Designing a Minibinder Against a Pepsin-like Protease

A tryptophan in a surface loop is the most distinctive feature of this site: a broad, mostly nonpolar ring that can also take part in a hydrogen bond. Around it lie a leucine, a proline and a histidine from the same loop, isoleucines on nearby strands, and a second loop rich in glycine and serine. The target is a pepsin-like aspartyl protease from Shewanella algae, possibly one domain of it, and the binder is a helical minibinder of 88 residues. Structures and changes in binding are all predicted here; none is measured.

Target sequence: MDIKVVHDRYYNLNLKAVGWHGEDAIPLPPTDSKLEQRGSSNAILDSGASLICLPESLFKRLLQSLYRLHPDAAFVLEPFIHELSKVQQMLAEGIPCNQLKLEQWPELLFYLEGEKGETCILTCPADCYWQTNAPKHGHAVFKLMGQLPHWPAQSILGLPLFNPYYVVFRRDLGASGTVRFARKKNVSKPAVP

Starting binder sequence: GDALEEAKELAEELKEQVKDDPELYKFVKDNADEIIIFYLIVRPERREELKEVMKEALEELKEDPELLKEVLEEYGGSLFHYVWPKFH

A model of the two together, with the target as the first chain:
Amino acid sequence: MDIKVVHDRYYNLNLKAVGWHGEDAIPLPPTDSKLEQRGSSNAILDSGASLICLPESLFKRLLQSLYRLHPDAAFVLEPFIHELSKVQQMLAEGIPCNQLKLEQWPELLFYLEGEKGETCILTCPADCYWQTNAPKHGHAVFKLMGQLPHWPAQSILGLPLFNPYYVVFRRDLGASGTVRFARKKNVSKPAVP
Amino acid sequence: GDALEEAKELAEELKEQVKDDPELYKFVKDNADEIIIFYLIVRPERREELKEVMKEALEELKEDPELLKEVLEEYGGSLFHYVWPKFH
Repeated sequence: MDIKVVHDRYYNLNLKAVGWHGEDAIPLPPTDSKLEQRGSSNAILDSGASLICLPESLFKRLLQSLYRLHPDAAFVLEPFIHELSKVQQMLAEGIPCNQLKLEQWPELLFYLEGEKGETCILTCPADCYWQTNAPKHGHAVFKLMGQLPHWPAQSILGLPLFNPYYVVFRRDLGASGTVRFARKKNVSKPAVP
Repeated sequence: GDALEEAKELAEELKEQVKDDPELYKFVKDNADEIIIFYLIVRPERREELKEVMKEALEELKEDPELLKEVLEEYGGSLFHYVWPKFH
């Protein structure tokens, strides 16, 4: 899948929506005019970031949607994701989650503008937005977070979105280029009988 | 464990760096939790580079008052969003 790079200062992408498989996608608001004036977009692709950071309102709606699909997720996440000190603790030490069963967690879908203006869907499975046995055995790190409310509405699409794909950055003359996402062979899933 | 302490030490180092500029000192102090999160979300092997980029960015802000105004107005007062482009 070839994703359009909309500006050349970064790998700036147009993120149309985010949603869980099994629920309706949640659209992003239009790119802030200040970001457009600076030659930027509503999302950046960045392998330097270990997580995915989404606008606060989108993240809250995603959590509500997740809890409809997987109600036990609230028990795991709600103690940690609402206060900065708890988010810091979770990022640094992880959540004690000895019985985290990732097969019960839905896939997260990212709806991006493709090279030709089509909608491309990138999939982030649970073993990509969770890092298990990290930083230590019996702990796990949740790799999604919400932005602070005063932040520019610009998502950071970090390593959890790279992990399922071979990612190739391509540059073309007279254009900002494209990013090609090619799905890896499914090394984390057993063969289906 | 050590990563959270390292992040807190970075926030203190950045405050000390700008202690002579009251407006910038207040800006860094008010964003200490944001600085800690930025340190924690960067891949561990790149954290020393992040520290250097942040220190350079603060020197730029000290030397150019219009640039600090731009961060407050266009980056929503987010030091992260100002620094992150420079990190790449």

Each trial below is built on the best design so far and compared with it.

Trial 1 makes two replacements in the binder, Arg43→Thr in the loop after helix 2 and His81→Ser in helix 5. The predicted effect is positive, and both are carried forward. Arg43 uses its side chain to hydrogen-bond the backbone of the target's Ser47. Thr43 loses that bond but keeps the backbone pairing with Gly48 and also touches Ala49 and Ser50. His81 packs against Trp151 and Pro152, whereas Ser81 hydrogen-bonds the backbone of His150. Small polar side chains may suit these loops, though the pair cannot be separated.

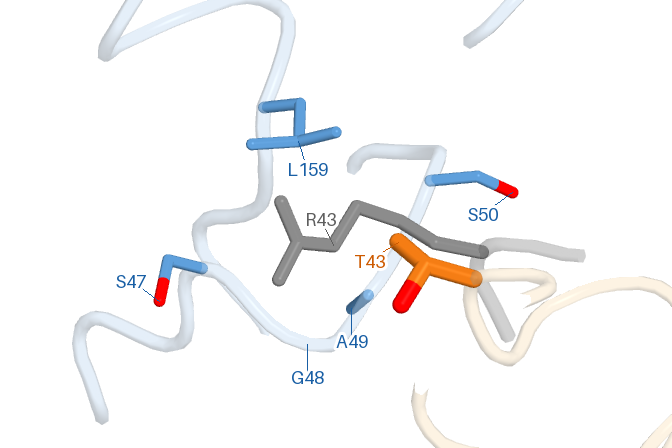
Binder replacement Arg43→Thr, old side chain gray and new one orange, near target residues Ser47, Gly48, Ala49, Ser50 and Leu159 in blue. These views use one predicted model apiece and draw its polar contacts as dashes; a bond that most other predictions lack is treated as absent in the text.

Trial 2 combines Phe38→Met and Ile41→Met in helix 2, Tyr75→His in a loop, and Phe87→Leu in helix 5. The modelled interaction gets stronger, so all four stay. Met41 keeps Ile41's backbone hydrogen bonds to the target's Ser50 and its packing on Leu51, and adds Met145 and Trp151. Its longer, flexible side chain probably helps it reach them. Positions 38 and 87 have no steady target contact before or after, and residue 75 only grazes His150.

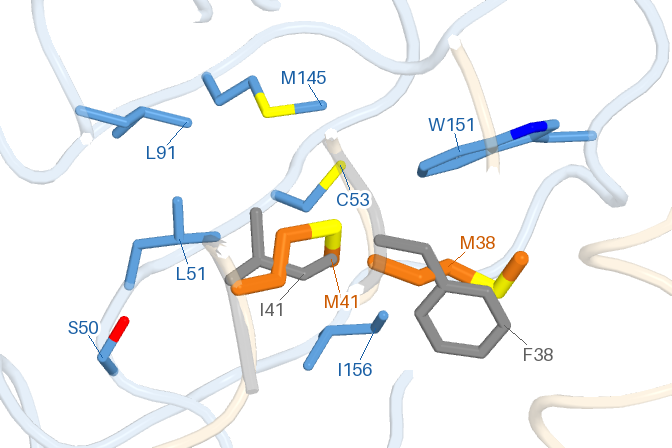
Binder replacements Ile41→Met and Phe38→Met, near target residues Ser50, Leu51, Met145 and Trp151.

Trial 3 tests Glu34→Gln, Ile37→Leu and Leu40→Gln in helix 2, with Gly76→Thr in a loop. This variant is expected to be a weaker binder, and the best design so far stands. Gln34 loses Glu34's hydrogen bond to the target's Trp151, and Leu37 no longer packs on Gln88. Gln40 gains hydrogen bonds to Gln88 but gives up Ala92, while Thr76 settles on His150. A polar side chain at 40 may fit poorly beside Leu91 and Ala92, though four changes share the result.

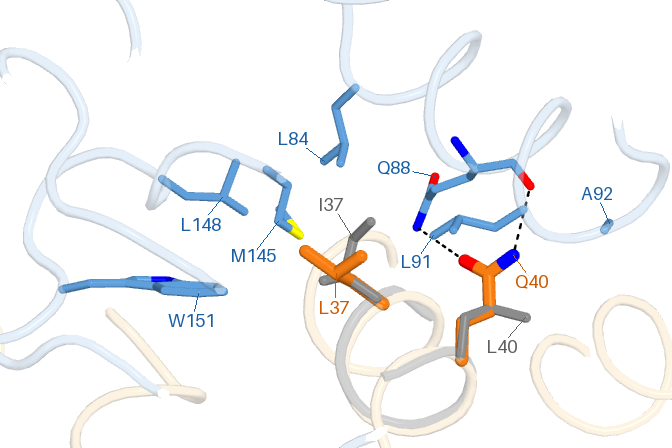
Binder replacements Ile37→Leu and Leu40→Gln, near target residues Leu84, Gln88, Leu91 and Ala92.

Trial 4 brings Glu34→Thr and Ile37→Ala in helix 2, and Phe80→Ile and Pro85→Val in helix 5. The set is computed to be highly unfavorable and is dropped. Ile37 packs on the target's Leu84, Gln88, Met145, Leu148 and Trp151; Ala37 keeps only Leu84 and Leu148. Thr34 loses the bond to Trp151, Ile80 gives up Pro152 and Ile156, and Val85 loses a backbone hydrogen bond to Tyr10. Alanine is probably too small to fill the space at 37, but it is not tested alone.

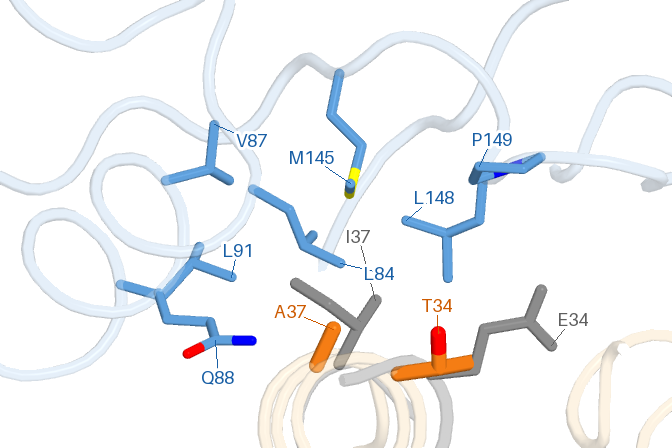
Binder replacements Ile37→Ala and Glu34→Thr, near target residues Leu84, Gln88, Met145 and Leu148.

Trial 5 pairs Met41→Ile in helix 2 with Phe80→Ile in helix 5. The predicted effect is strongly negative, and neither is kept. Ile41 holds its backbone bonds to the target's Ser50 and its packing on Leu51 and Met145, but loses Trp151 and gains Ala49. Ile80 still packs on Trp151, without Pro152 or Ile156. The shorter side chain at 41 may contribute, yet so much contact survives that the size of the drop is not explained.

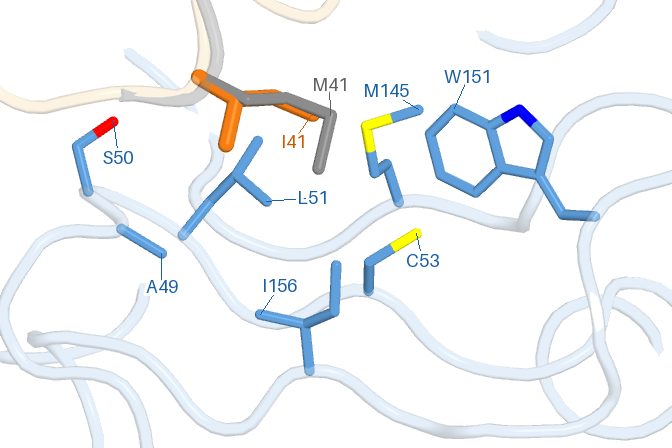
Binder replacement Met41→Ile, near target residues Ala49, Ser50, Leu51, Met145 and Trp151.

Trial 6 again includes Phe80→Ile, now with Lys86→Arg, also in helix 5, and His88→Phe at the chain's end. The modelled interaction gets stronger, and all three are carried forward. His88 packs on the target's Tyr10 and Asp46 and hydrogen-bonds Asp46; Phe88 turns to Ile44 and Ile156 instead. A nonpolar ring is a natural partner for two isoleucines, which may explain part of the gain. Ile80 keeps Trp151 alone, and Arg86 merely brushes Tyr10.

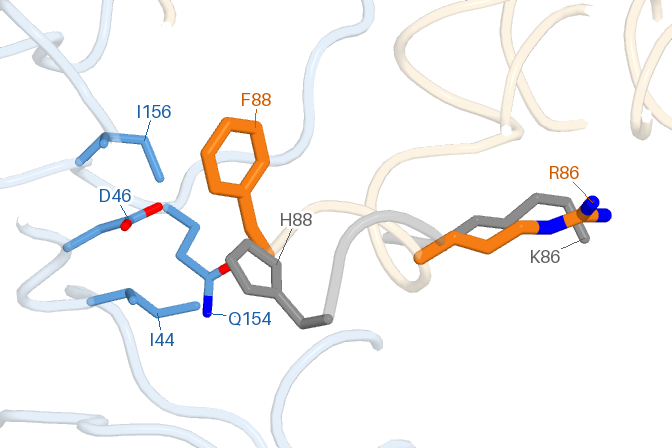
Binder replacements His88→Phe and Lys86→Arg, with the old binder laid onto the new pose, near target residues Ile44, Asp46, Gln154 and Ile156.

Trial 7 changes Leu40→Ser in helix 2, Thr43→Phe in the following loop, Trp84→Thr in helix 5 and Phe88→Asn at the end. It is expected to be a far weaker binder, and the best design so far remains. Before the change, Leu40 packs on the target's Gln88, Leu91 and Ala92, Thr43 pairs with Gly48, and Trp84 covers Trp151, Pro152 and Ile156 while hydrogen-bonding Gln154. Afterwards the model cannot place the binder reliably, so there are no new contacts to interpret. Losing three large nonpolar side chains at once is a likely cause.

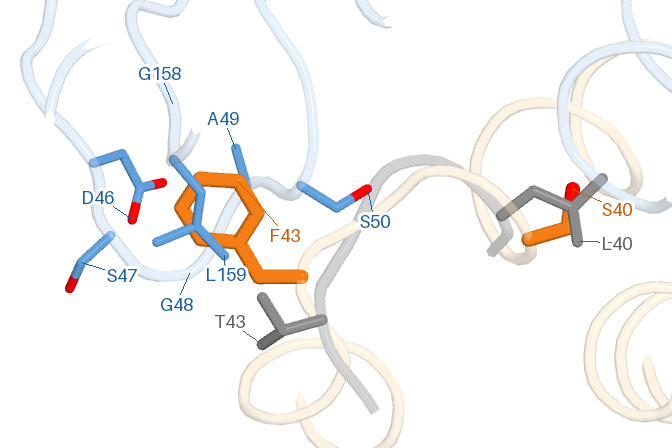
Binder replacements Thr43→Phe and Leu40→Ser, with the variant laid onto the earlier design's pose, near target residues Ser47, Gly48, Ser50 and Leu159.

Trial 8 enlarges two side chains, with Leu4→Phe in helix 1 and Met41→Trp in helix 2. The pair is computed to be highly unfavorable and goes no further. Phe4 packs on the target's Ala92 just as Leu4 does. Trp41 retains the backbone bonds to Ser50 and the packing on Leu51, Cys53 and Trp151, swapping Met145 for Ile156. Tryptophan may be too bulky here, but the contacts alone do not show why the loss is so large.

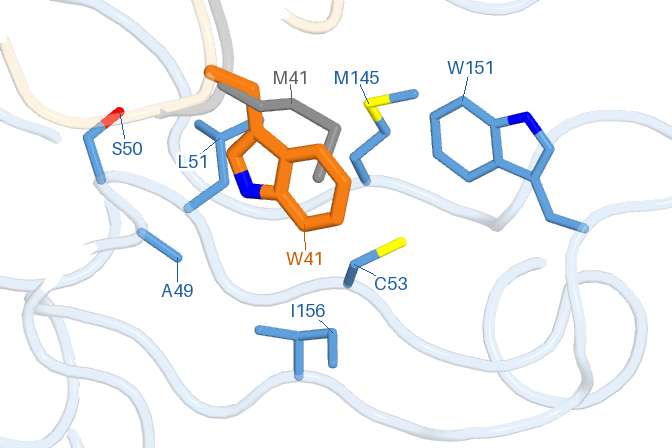
Binder replacement Met41→Trp, near target residues Ser50, Leu51, Cys53, Met145, Trp151 and Ile156.

Trial 9 joins Asp33→Gln and Met41→Phe, both in helix 2. Predicted binding is essentially unchanged, and the best design so far is kept. Gln33 still packs on the target's Leu84 but lacks Asp33's hydrogen bond to Gln88. Phe41 keeps the backbone pairing with Ser50, loses the second backbone bond and Trp151, and picks up Ala49 and Ile156. Both Met and Phe are sizeable and nonpolar, which may be why the exchange is tolerated.

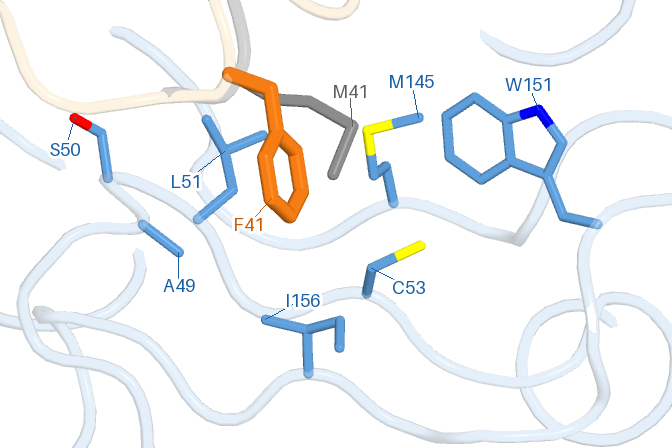
Binder replacement Met41→Phe, near target residues Ala49, Ser50, Leu51, Met145 and Ile156.

Trial 10 carries Leu4→Glu in helix 1, Ile36→Leu and Leu40→Arg in helix 2, and Phe88→Met at the end. The predicted effect is strongly negative, and the set is rejected. Glu4 loses the target's Ala92, while Leu36 stays on Gln88 as Ile36 does. Arg40 hydrogen-bonds Gln88 and still packs on Leu91 and Ala92. Met88 keeps Ile156 but not Ile44. Charges at 4 and 40, both nonpolar contacts before, are plausible culprits.

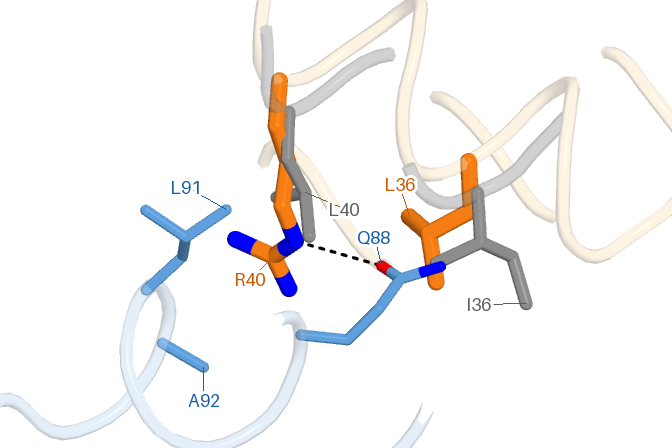
Binder replacements Leu40→Arg and Ile36→Leu, near target residues Gln88, Leu91 and Ala92.

Trial 11 consists of Glu34→Gln in helix 2 and Phe88→Arg at the end. The modelled interaction gets much weaker, so neither is adopted. Gln34 keeps both the packing on the target's Leu148 and the hydrogen bond to Trp151. Arg88, by contrast, has no steady contact, where Phe88 packs on Ile44 and Ile156. A charged side chain suits those isoleucines poorly, so position 88 is the likelier source of the loss.

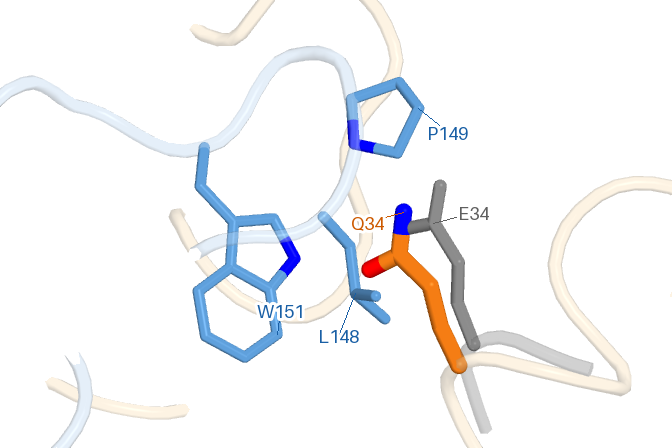
Binder replacement Glu34→Gln, near target residues Leu148, Pro149 and Trp151.

Trial 12 places Glu34→Gly in helix 2 alongside Leu87→Ile in helix 5. The computed binding hardly moves, and the best design so far stays. Gly34 has no side chain to bond the target's Trp151 and only skims it and Leu148. Residue 87 touches Asp46 lightly in either form. The contact made by Glu34 may therefore be worth little, unless Ile87 compensates.

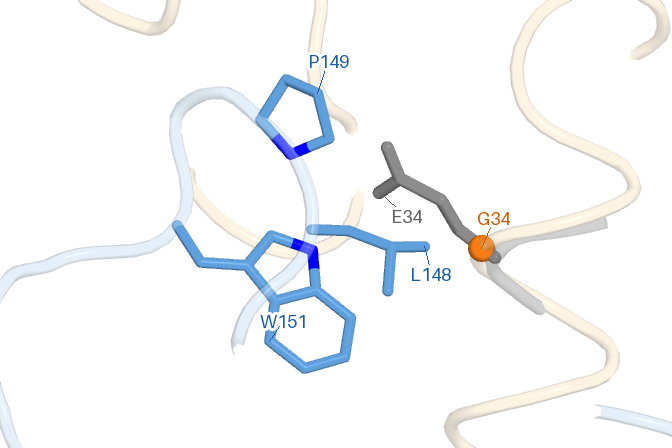
Binder replacement Glu34→Gly, near target residues Leu148, Pro149 and Trp151.

Trial 13 introduces Ile37→Val in helix 2 and Ile80→Glu in helix 5. This is expected to be a much weaker binder, and it is set aside. Val37 holds the target's Met145 and Leu148 but loses Leu84, Val87 and Gln88. Glu80 stays on Trp151 and forms a salt bridge with Arg38, yet the binder's Trp84 loses Pro152 and its bond to Gln154. The smaller side chain at 37 and the charge at 80 may both cost binding.

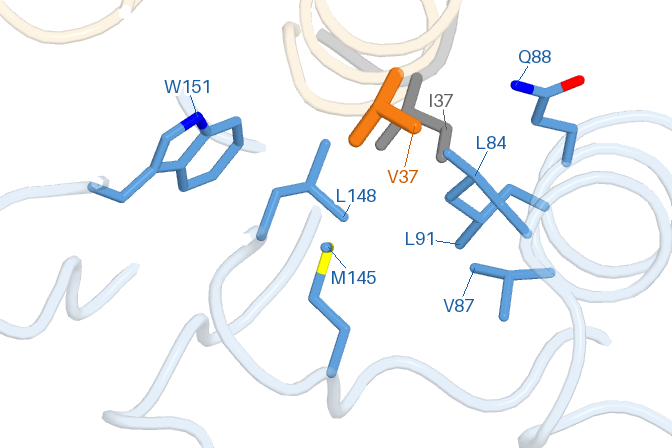
Binder replacement Ile37→Val, near target residues Leu84, Val87, Gln88, Met145 and Leu148.

Trial 14 alters Val42→Ser in a loop, Arg46→Gln in helix 3, Ser81→Tyr in helix 5 and Phe88→Val at the end. The predicted effect is negative, and nothing is carried over. Residue 42 touches the glycine-serine loop only lightly in both forms. Gln46 is uncharged and loses Arg46's salt bridge with the target's Asp46. Tyr81 trades the bond to His150's backbone for packing on Trp151 and Pro152, and Val88 leaves Ile44 and Ile156 for Tyr10. The lost salt bridge may matter, but no one change can be blamed.

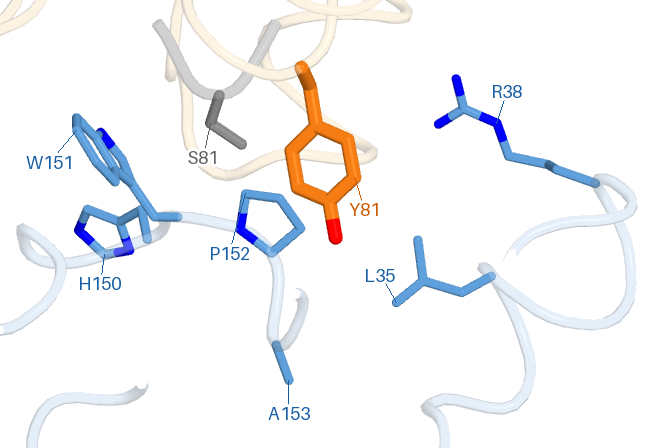
Binder replacement Ser81→Tyr, near target residues Arg38, His150, Trp151 and Pro152.

Trial 15 swaps Glu34→Lys in helix 2 and Ile80→Val in helix 5. The variant is computed to be unfavorable, and the best design so far holds. Lys34 still packs on the target's Leu148 but loses the hydrogen bond to Trp151; Val80 remains on Trp151. Since Gly34 also lacks that bond at little cost, the positive charge may be the problem, with Val80 an alternative suspect.

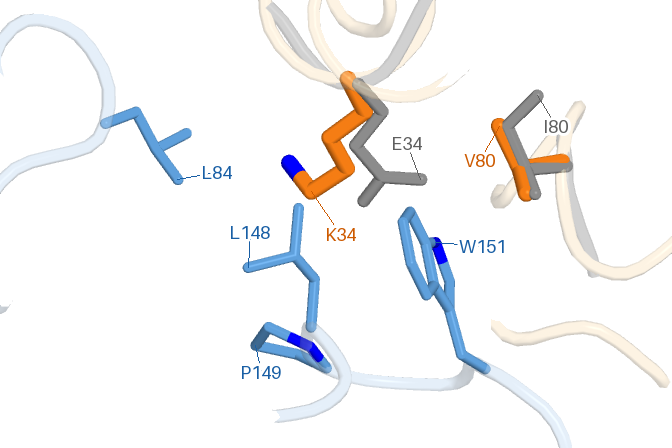
Binder replacements Glu34→Lys and Ile80→Val, near target residues Leu84, Leu148 and Trp151.

Trial 16 unites Glu34→Gln in helix 2 with two loop replacements, Val42→Glu and Gly76→Asp. Predicted binding becomes much weaker, and all three are discarded. Gln34 again keeps the target's Leu148 and Trp151. Glu42 sits lightly against Gly48 and Ser50, and Asp76 gains a hydrogen bond to His150, while the binder's Ser81 loses its own bond to His150's backbone. The two added acidic groups may be unwelcome, but the contacts do not account for so large a drop.

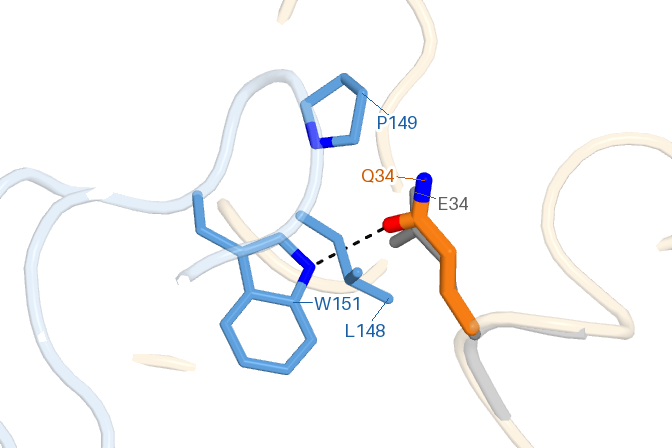
Binder replacement Glu34→Gln, near target residues Leu148, Pro149 and Trp151.

Trial 17 applies Ile36→Lys in helix 2, Thr43→Ser in the loop and Ile80→Asn in helix 5. The predicted effect is strongly negative, and the set is abandoned. Lys36 still packs on the target's Gln88. Ser43 keeps the backbone pairing with Gly48 and adds a side-chain bond to its backbone, but no longer packs on Ser50 or Leu159. Asn80 stays on Trp151, while the binder's Trp84 loses Trp151, Pro152 and Gln154. Polar Asn80 may be a poor neighbor for that aromatic surface.

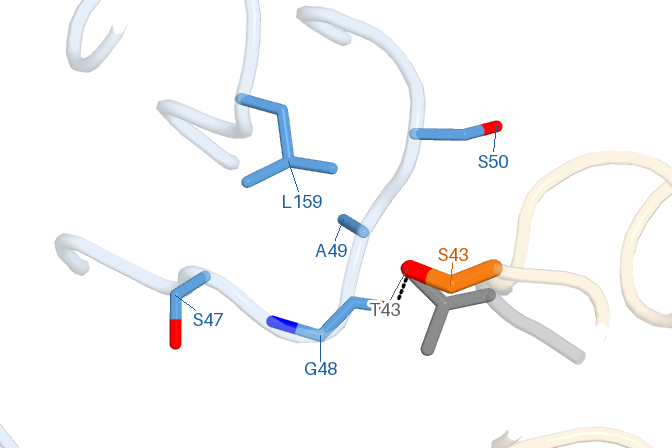
Binder replacement Thr43→Ser, near target residues Ser47, Gly48, Ala49, Ser50 and Leu159.

Trial 18 gathers Met38→Leu and Leu40→Gln in helix 2, Arg46→Gly in helix 3 and Leu87→Ala in helix 5. The modelled interaction gets much weaker, and the best design so far is unchanged. Leu38 loses the target's Trp151. Gln40 hydrogen-bonds the backbone of Gln88 but gives up Ala92. Gly46 has no side chain to hold Asp46, and Ala87 loses a light touch on the same residue. The missing salt bridge and the polar group at 40 are both reasonable suspects.

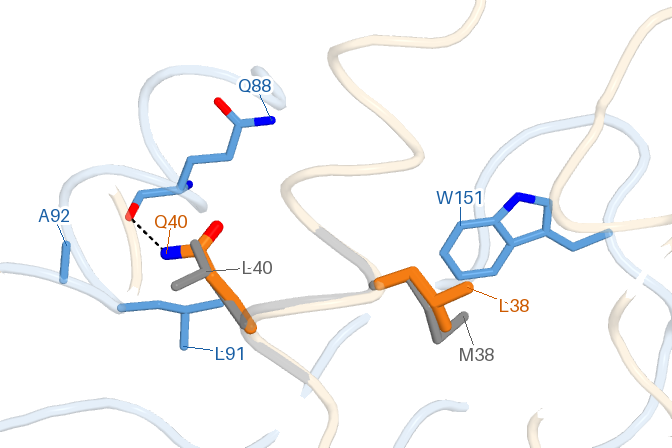
Binder replacements Leu40→Gln and Met38→Leu, near target residues Gln88, Leu91, Ala92 and Trp151.

The overall best is the design from trial 6. It differs from the start by Phe38→Met, Ile41→Met, Arg43→Thr, Tyr75→His, Phe80→Ile, His81→Ser, Lys86→Arg, Phe87→Leu and His88→Phe, and is predicted to bind far more strongly.

Final binder sequence: GDALEEAKELAEELKEQVKDDPELYKFVKDNADEIIIMYLMVTPERREELKEVMKEALEELKEDPELLKEVLEEHGGSLISYVWPRLF

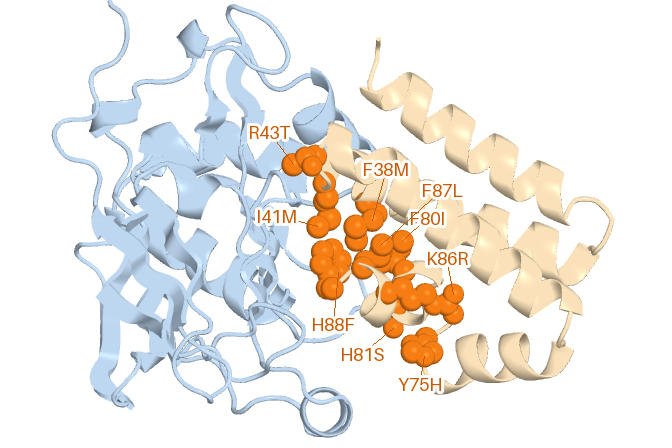
The whole final complex, target pale blue and binder pale orange, with the side chains that differ from the start as orange spheres.

What the predictions favor is a nonpolar core with a few well-placed polar contacts. Position 37 does best with isoleucine against the target's Leu84, Val87, Met145 and Leu148; sets with Leu, Val or Ala all lose. Position 40 favors leucine beside Leu91 and Ala92, and every set with Gln, Ser or Arg there does worse. Position 41 accepts Met or Phe, while Ile and Trp appear only in losing pairs. At 80, Ile serves well against Trp151, and sets with Val, Glu or Asn fall behind. At 84, Trp spans Trp151, Pro152 and Ile156, though its one replacement comes in a crowded set. At 88, Phe suits Ile44 and Ile156 better than anything else tried.

Among polar positions, Thr43 fits the loop at Gly48, Arg46 pairs with the target's Asp46, and Ser81 bonds the backbone of His150. Position 34 is more forgiving: Gly costs little, though Lys is best avoided. Above all, the predictions warn against putting charged or polar side chains at the nonpolar positions, even when they gain a new hydrogen bond or salt bridge. Most replacements were tested together, so these are leanings for each position, not proofs.